Designing a minibinder for ribosomal protein bS6

The target was bS6, a protein of the small ribosomal subunit, from Acidobacteriota. The site considered here spanned several strands, a loop and a helical stretch, and it mixed hydrophobic side chains with charged ones.

Target sequence: MALYELGLVLTPDLEDEAREAFIGELKQLLATQGATIVKEDVWGKRTLAYPIRHKREGYYLFWQFEAPGTAVAPLEYKLRLSDEVLRYLTLNLDRELRRARKLSAARAAQQAAKAAEQGTEAVPAPAAGEVGASPTEEA

The binder was a helical miniprotein of 69 residues.

Starting sequence: GKREELKEKLLKLYAEILQAIAKEEAKEAEELRGLAMEQASAIMDYIKSGEFEKAEEEIKRFREEFLGQ

This is the structural model for those sequences.
């Protein structure tokens, strides 16, 4: 079981009833796959900042859902074959956001350590460049 | 192989972009999130169709446009 996010852009040409029926089909598919939608973020029809594929609008819907990993392939297969869908993307939030946050935190800690190192570097001039000469100390 | 490598690379990048956008919390962040999802989905289509050179070019553009890298 993992948390996923599905981003959907549906054609703006669907009537409200047809769009709701299609969304209902997707929710049913998710349910049969053992998924539970935990957040639905409906943006509705939006004007794109610049046109993509000659479309100036799309109907935006974002779902977060908990599901076994086996649910993603059937979902994406349905979406890929559906003329109603202009764009879709499924993201494993547990894995990818956790990984991204770790990278961001590590970089921030690295920058803080680098800044602290620069602040102390003015005090001691490291002889680190001469460390390689030390092993010859006694032979 | 290559298809799976690029999918993983793209999804990691998309998650990173979403995290950066989430910090905006403004109306602009909403528009950027929509654009990011559309661009990521288009790149995924290139990967699925085997257009790997195109996908790599678009991944670089995606990172540059949203993260300035």
């Amino acid at each position: 079981m993992a948390l996923y996010e599905l981003g959907l852009v549906l054609t703006p040409d669907l009537e409200d009833e047809a769009r709701e029926a299609f969304i209902g089909e997707l929710k049913q598919l998710l349910a049969t796959q053992g998924a539970t939608i935990v957040k639905e973020d409906v943006w509705g029809k939006r004007t794109l900042a610049y046109p993509i594929r000659h479309k100036r609008e799309g109907y935006y819907l974002f779902w977060q859902f908990e599901a076994p990993g086996t649910a993603v392939a059937p979902l994406e297969y349905k979406l890929r074959l559906s003329d109603e869908v202009l764009r879709y993307l499924t993201l494993n939030l547990d894995r990818e956001l956790r990984r991204a946050r770790k990278l961001s935190a590590a970089r921030a800690a690295q920058q803080a350590a680098k800044a602290a190192e620069q602040g102390t570097e003015a005090v001691p001039a490291p002889a680190a460049g001469e460390v390689g000469a030390s092993p010859t100390e006694e032979a | 192989g290559k298809r799976e490598e690029l999918k993983e690379k793209l999804l990691k990048l998309y998650a990173e972009i979403l995290q950066a956008i989430a910090k905006e919390e403004a109306k602009e962040a909403e528009e950027l999130r929509g654009l990011a999802m559309e661009q990521a989905s288009a790149i995924m289509d290139y990967i699925k169709s085997g257009e790997f050179e195109k996908a790599e070019e678009e991944i670089k553009r995606f990172r540059e446009e949203f993260l300035g890298q």

All structures were computed, so every effect on binding described here should be read as a prediction and not as a measurement. Each mutant was made from the running best and compared with it. At first that was the starting design, which could not be placed on the target with confidence.

1. S41D, in the binder's second helix, was predicted to weaken binding. The edit replaced a small hydroxyl side chain with a negatively charged one. Neither version had a reliable position on the target, so no contacts could explain the loss, and Ser41 stayed.

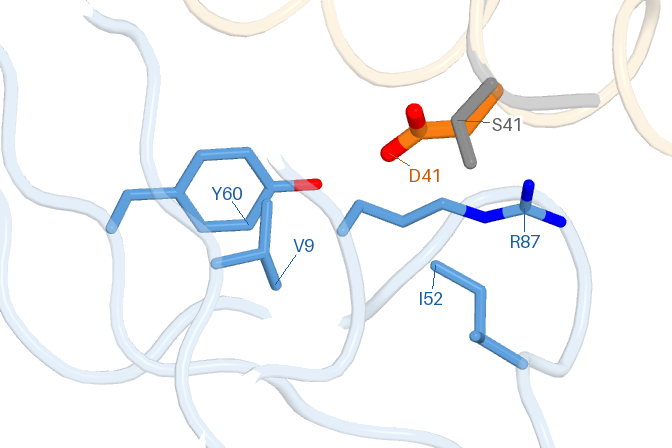
S41D near target Val9, Tyr60 and Arg87, with the old binder laid onto the new pose, the old side chain gray, the new one orange and target residues blue. In every panel, a dashed line is a polar contact in that particular model; the text follows the consensus of the predictions, so the two can differ.

2. E30L with R33A, both in the second helix, ranked worse. Two charged side chains became nonpolar, and the placement of the binder remained uncertain. The loss could not be assigned to either edit, and both were dropped.

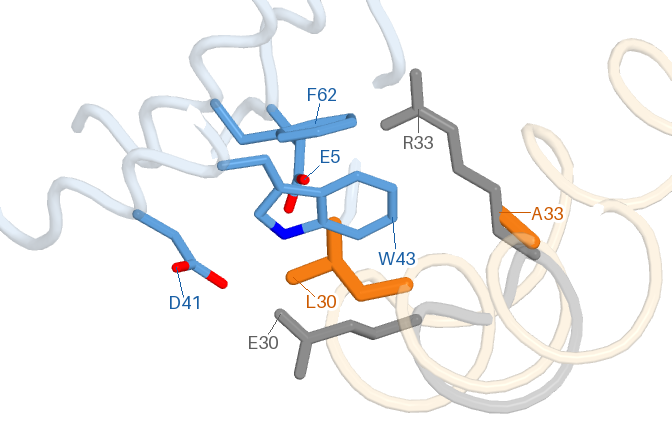
E30L and R33A near target Glu5, Asp41, Trp43 and Phe62, with the old binder laid onto the new pose.

3. M37F was predicted to improve binding. With Met37 the binder had no dependable placement, whereas Phe37, in the second helix, settled against target Gly7, Leu8, Val9, Tyr60, Phe62 and Leu89. A rigid aromatic ring probably filled this hydrophobic patch on the strands better than flexible methionine did. This mutant became the running best.

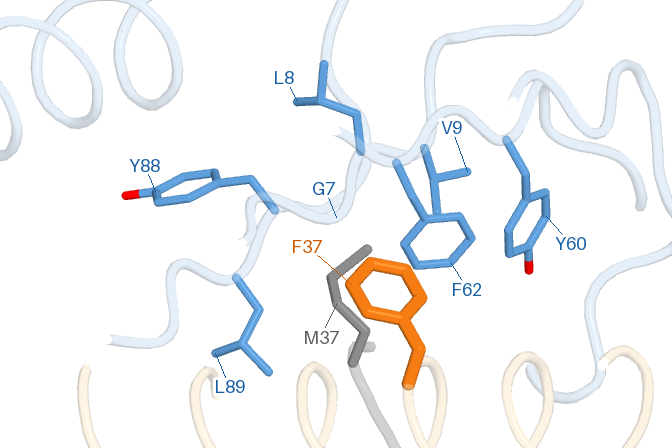
M37F among target Gly7, Val9, Tyr60, Phe62 and Leu89.

4. S41D, now made alongside Phe37, sharply decreased predicted affinity. Binder Ser41 had rested against target Arg87 and hydrogen-bonded to it through its own backbone, but with Asp41 the complex was no longer well defined. An acid beside an arginine can look attractive, yet here it may have lacked the room or geometry to form a salt bridge. Serine was kept.

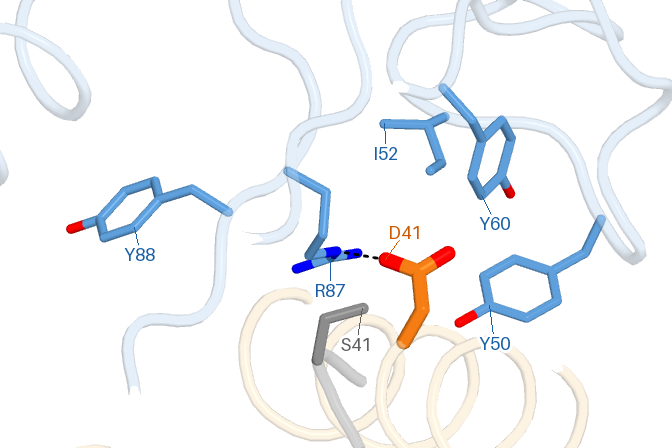
S41D with target Tyr50, Ile52, Tyr60, Arg87 and Tyr88.

5. A15L with A40L ranked far worse. Binder Ala15, in the first helix, had sat against target Leu91 and Glu96, while Ala40, in the second, had only grazed target Leu89. The double mutant could not be placed reliably. One or both leucines may have been too bulky to let the helices lie close to the target, and the alanines stayed.

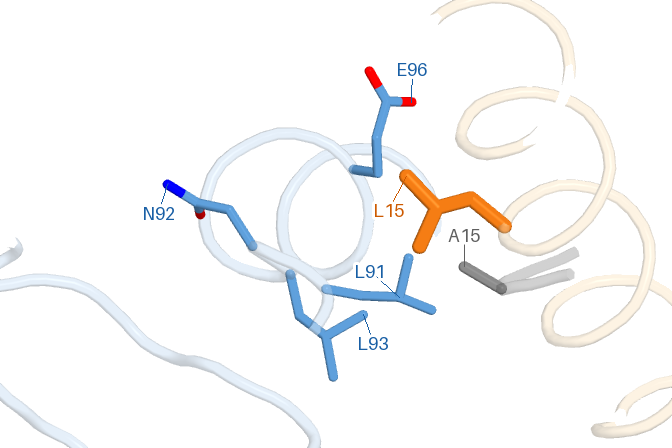
A15L beside target Leu91, Asn92, Leu93 and Glu96.

6. Y14R, in the first helix, was predicted to impair binding severely. Binder Tyr14 had covered target Leu89 and Leu91, and with arginine no trustworthy arrangement emerged. Two leucines offer a charged group nothing to pair with, which probably made arginine a poor substitute for the ring. The edit was discarded.

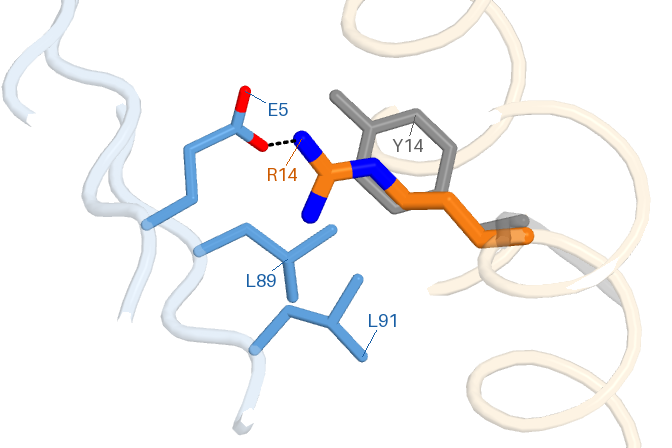
Y14R beside target Glu5, Leu89 and Leu91.

7. R33K with G34Q increased predicted affinity. In the binder's second helix, Lys33 kept the arginine's salt bridge to target Glu5 and its contacts with Trp43 and Phe62, but lost the bridge to target Asp41. Binder Gly34 had hardly reached target Trp43, whereas Gln34 lay against Trp43 and Tyr60 and hydrogen-bonded to the backbone of target Thr47. Elsewhere, binder Phe37 reached target Arg87, binder Glu38 gained a hydrogen bond to the backbone of target Tyr50, and binder Lys12 left target Arg99. Filling the space beside the glycine plausibly helped, although neither edit was tested alone. Both were carried forward.

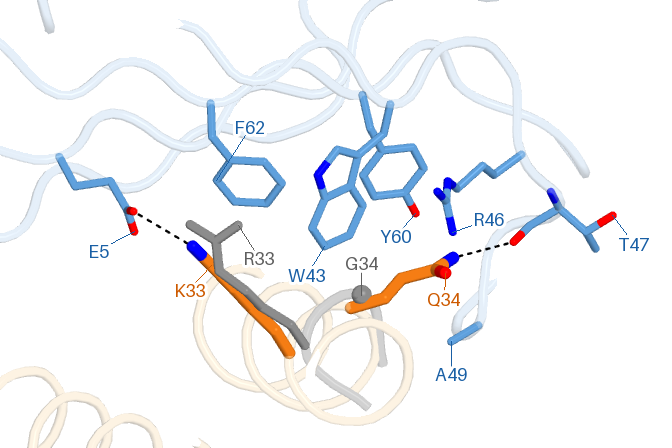
R33K and G34Q with target Glu5, Trp43, Thr47, Tyr60 and Phe62.

8. The mutant carrying Q34R and M44R was predicted to bind far more weakly. Binder Arg34 still met the target's Thr47 backbone and Tyr60, but no longer Trp43. Further along the second helix, Met44 had leaned on target Leu89, whereas Arg44 formed a salt bridge with target Glu76 and touched and hydrogen-bonded to Tyr88. Binder Lys12 regained target Arg99 and binder Glu16 paired with target Arg107, while binder Lys48 came near the like charge of target Arg80. Lost nonpolar contact and added repulsion may have outweighed the new polar bonds. Neither edit could be blamed alone, and neither was kept.

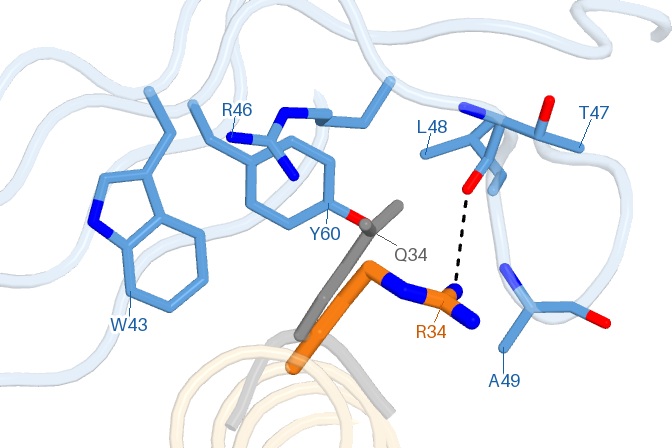
Q34R with target Trp43, Arg46, Thr47 and Tyr60.

9. E38K greatly decreased predicted affinity. Binder Glu38, in the second helix, had nestled against target Leu48, Ala49 and Tyr60, hydrogen-bonding to Tyr60 and to the loop backbone at Ala49 and Tyr50. A lysine side chain cannot accept hydrogen bonds from backbone amides, which probably explained why the mutant had no settled placement. Glu38 stayed.

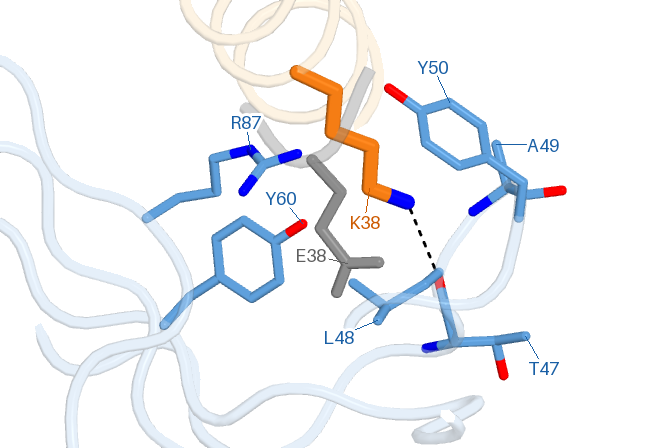
E38K beside target Leu48, Ala49, Tyr50 and Tyr60.

10. F37E was predicted to weaken binding greatly. Binder Phe37 had been surrounded by target Gly7, Val9, Tyr60, Phe62, Arg87, Tyr88 and Leu89, and with glutamate the complex became uncertain. The likely cost was twofold: the ring's packing was lost, and a charge was pushed toward a mostly nonpolar surface. Phenylalanine was retained.

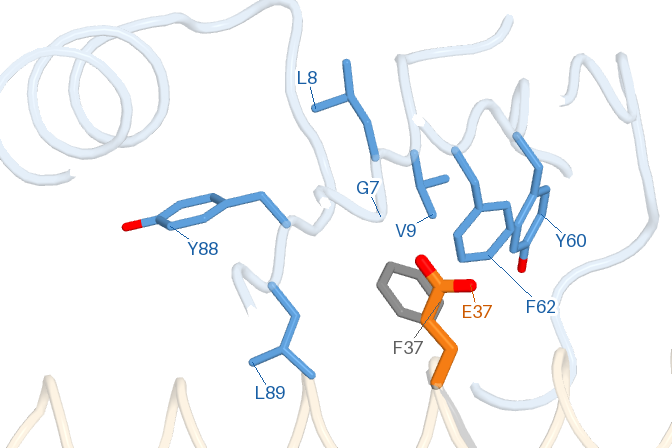
F37E among target Gly7, Val9, Tyr60, Phe62 and Leu89, with the mutant laid onto the earlier design's pose.

11. L11K, in the first helix, left predicted affinity about the same. Binder Leu11 had touched target Leu89 and Leu91. Lys11 kept the contact with Leu91 and hydrogen-bonded to the backbone of target Thr90, so a polar gain may have balanced a nonpolar loss. The running best kept leucine.

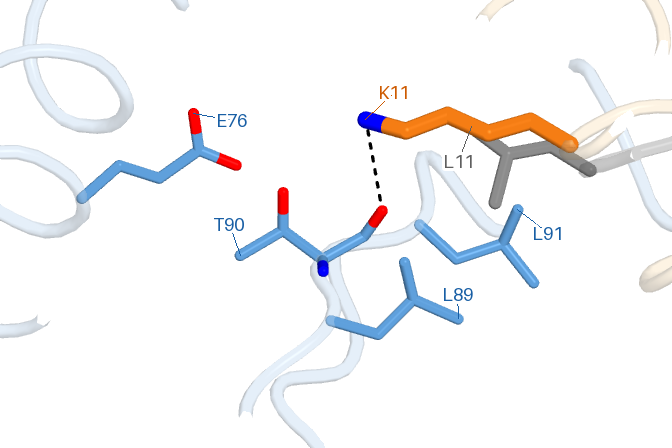
L11K with target Glu76, Leu89, Thr90 and Leu91.

12. Y14K ranked far worse. Where binder Tyr14 had lain across target Leu89 and Leu91, lysine left the binder without a reliable position. As with arginine earlier, this suggested that a flexible, positively charged side chain could not stand in for the ring. Tyr14 stayed.

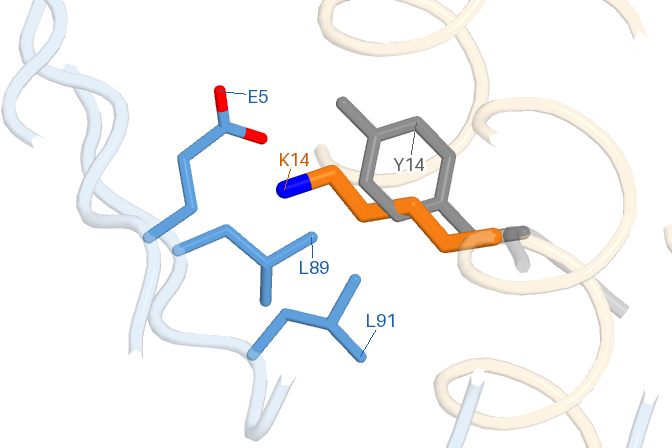
Y14K beside target Glu5, Leu89 and Leu91.

13. K33M was predicted to impair binding. Binder Met33 still touched target Trp43, but it lost the lysine's salt bridge to target Glu5 and its contact with Phe62. Methionine has a similar reach without the charge, so this position appeared to benefit from a positive tip as well as a nonpolar stem. Lysine was kept.

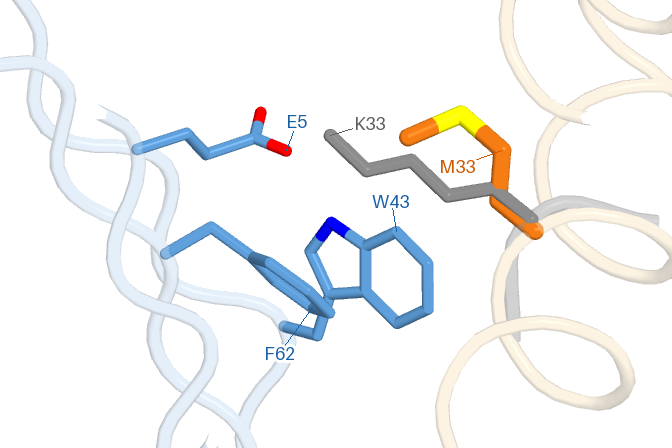
K33M with target Glu5, Trp43 and Phe62.

14. The K48Q mutant was predicted to bind more tightly. Binder Lys48, late in the second helix, had hydrogen-bonded to target Tyr88, whereas Gln48 only brushed target Arg80. These contacts did not readily explain the gain, although removing a positive charge near an arginine may have eased repulsion. The edit joined the running best.

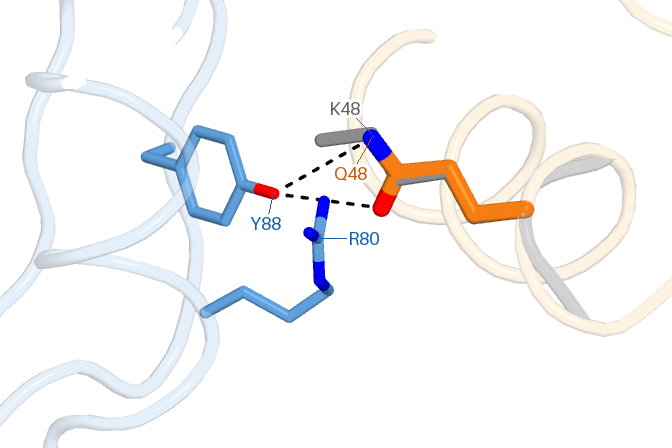
K48Q near target Arg80 and Tyr88, with the old binder laid onto the new pose.

15. E38D made little difference to predicted binding. Binder Asp38 kept the hydrogen bonds to target Tyr60 and the Ala49 backbone, but gave up the glutamate's contact with Leu48 and its bond to the Tyr50 backbone. Set beside E38K, this suggested that the acidic group mattered more than the length of the side chain. Glu38 remained.

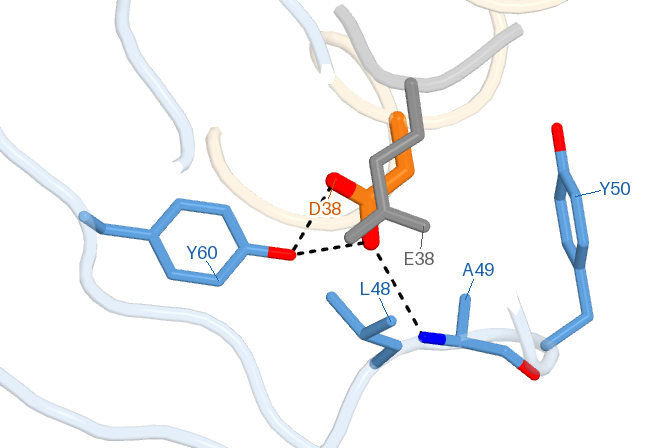
E38D beside target Leu48, Ala49, Tyr50 and Tyr60.

16. L35F, in the second helix, ranked about the same. Leucine and phenylalanine both rested on target Ala49, and the hydrogen bonding between binder Glu38 and target Tyr50 was rearranged. The larger ring found no additional partner, which may be why it added nothing, and the edit was not adopted.

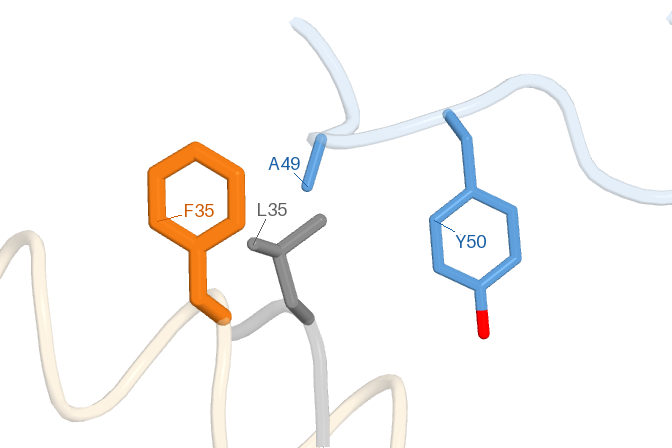
L35F next to target Ala49 and Tyr50.

17. Q34W decreased predicted affinity. Binder Trp34 spread over target Trp43, Arg46, Thr47, Leu48 and Tyr60 and kept a hydrogen bond to Tyr60, but lost the glutamine's bond to the Thr47 backbone. Binder Glu38 also lost its bonds to the backbone of target Ala49 and Tyr50, and binder Leu11 parted from target Leu89. The bulky ring seemed to gain contact at the expense of the hydrogen bonds around the loop. Gln34 stayed.

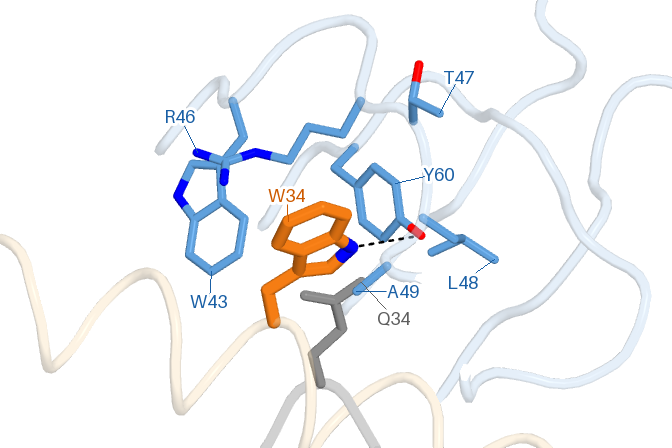
Q34W with target Trp43, Arg46, Thr47, Leu48 and Tyr60.

18. K12T, in the first helix, was predicted to strengthen binding. Binder Lys12 had held no consistent contact in the running best. Thr12 hydrogen-bonded to target Glu96 through both backbone and side chain, and it also bonded to and lay against target Arg99. Binder Glu16 and Gln19 now reached target Ala100 and Arg101, respectively, although binder Arg63 approached the like charge of target Arg107. A short, neutral side chain probably let the first helix sit closer to the target's arginine-rich helix. The edit was carried forward.

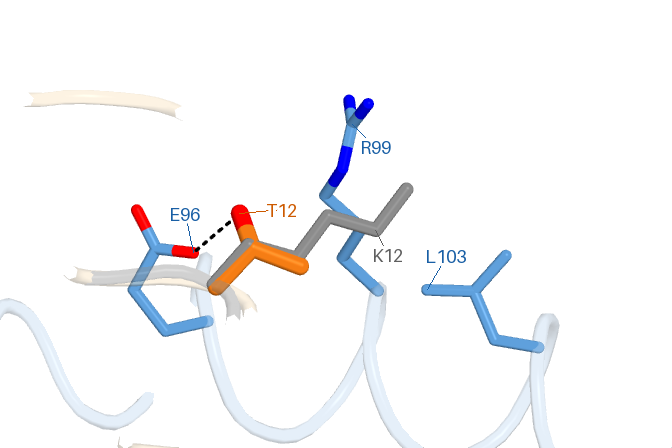
K12T near target Glu96, Arg99 and Leu103, with the old binder laid onto the new pose.

19. A42E left predicted binding essentially unchanged. Binder Ala42, in the second helix, had made only glancing contact with target Arg87, and Glu42 merely skimmed target Tyr50 and Arg87. No salt bridge formed, consistent with a position at the rim of the interface, and alanine was kept.

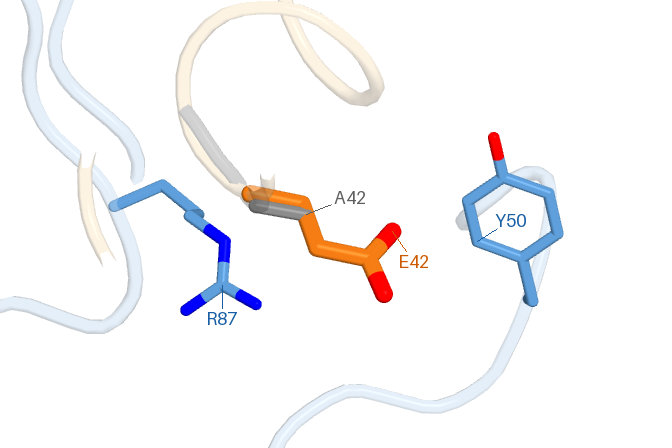
A42E near target Tyr50 and Arg87.

The best design overall was mutant 18, which carried K12T, R33K, G34Q, M37F and K48Q. It ranked far better than the starting design, and its interface was predicted with confidence.

Final sequence: GKREELKEKLLTLYAEILQAIAKEEAKEAEELKQLAFEQASAIMDYIQSGEFEKAEEEIKRFREEFLGQ

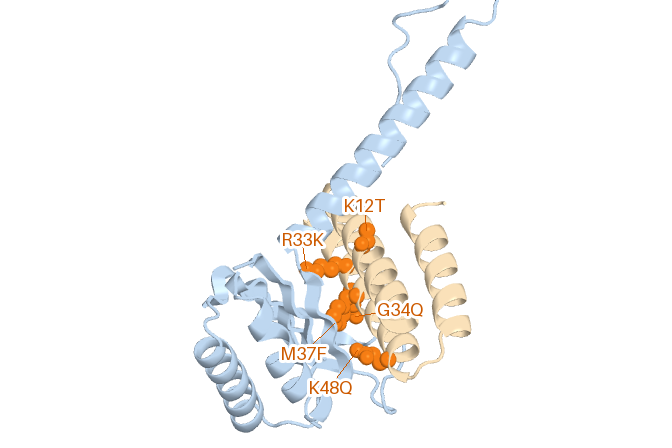
The final complex, with the target pale blue, the binder pale orange and the side chains that differ from the start as orange spheres.

The predictions favored a binder with a hydrophobic center laid across the target's strands. Binder Phe37 supplied an aromatic ring for the patch around target Val9, Tyr60, Phe62 and Leu89, and binder Tyr14 supplied another for target Leu89 and Leu91. Binder Leu11 and Met44 extended this surface, although position 11 also tolerated lysine.

Around that center, they favored polar side chains fitted to particular partners. Binder position 33 suited a positive charge that could reach target Glu5, position 34 a glutamine for the backbone of target Thr47, and position 38 either acid for target Tyr60 and the loop at Ala49. Near the target's arginines, neutral polar residues were preferred to lysine, with threonine at binder position 12 and glutamine at 48. The edits tried at binder positions 35 and 42 mattered little.

The predictions disfavored replacing the binder's rings at 14 and 37 with charged side chains, reversing the charge at 38, and placing aspartate at 41 or tryptophan at 34. They also disfavored leucines at 15 and 40 and arginines at 34 and 44, each tested only as a pair. In these models, extra bulk or a new salt bridge was no substitute for an intact hydrophobic center and the hydrogen bonds beside it.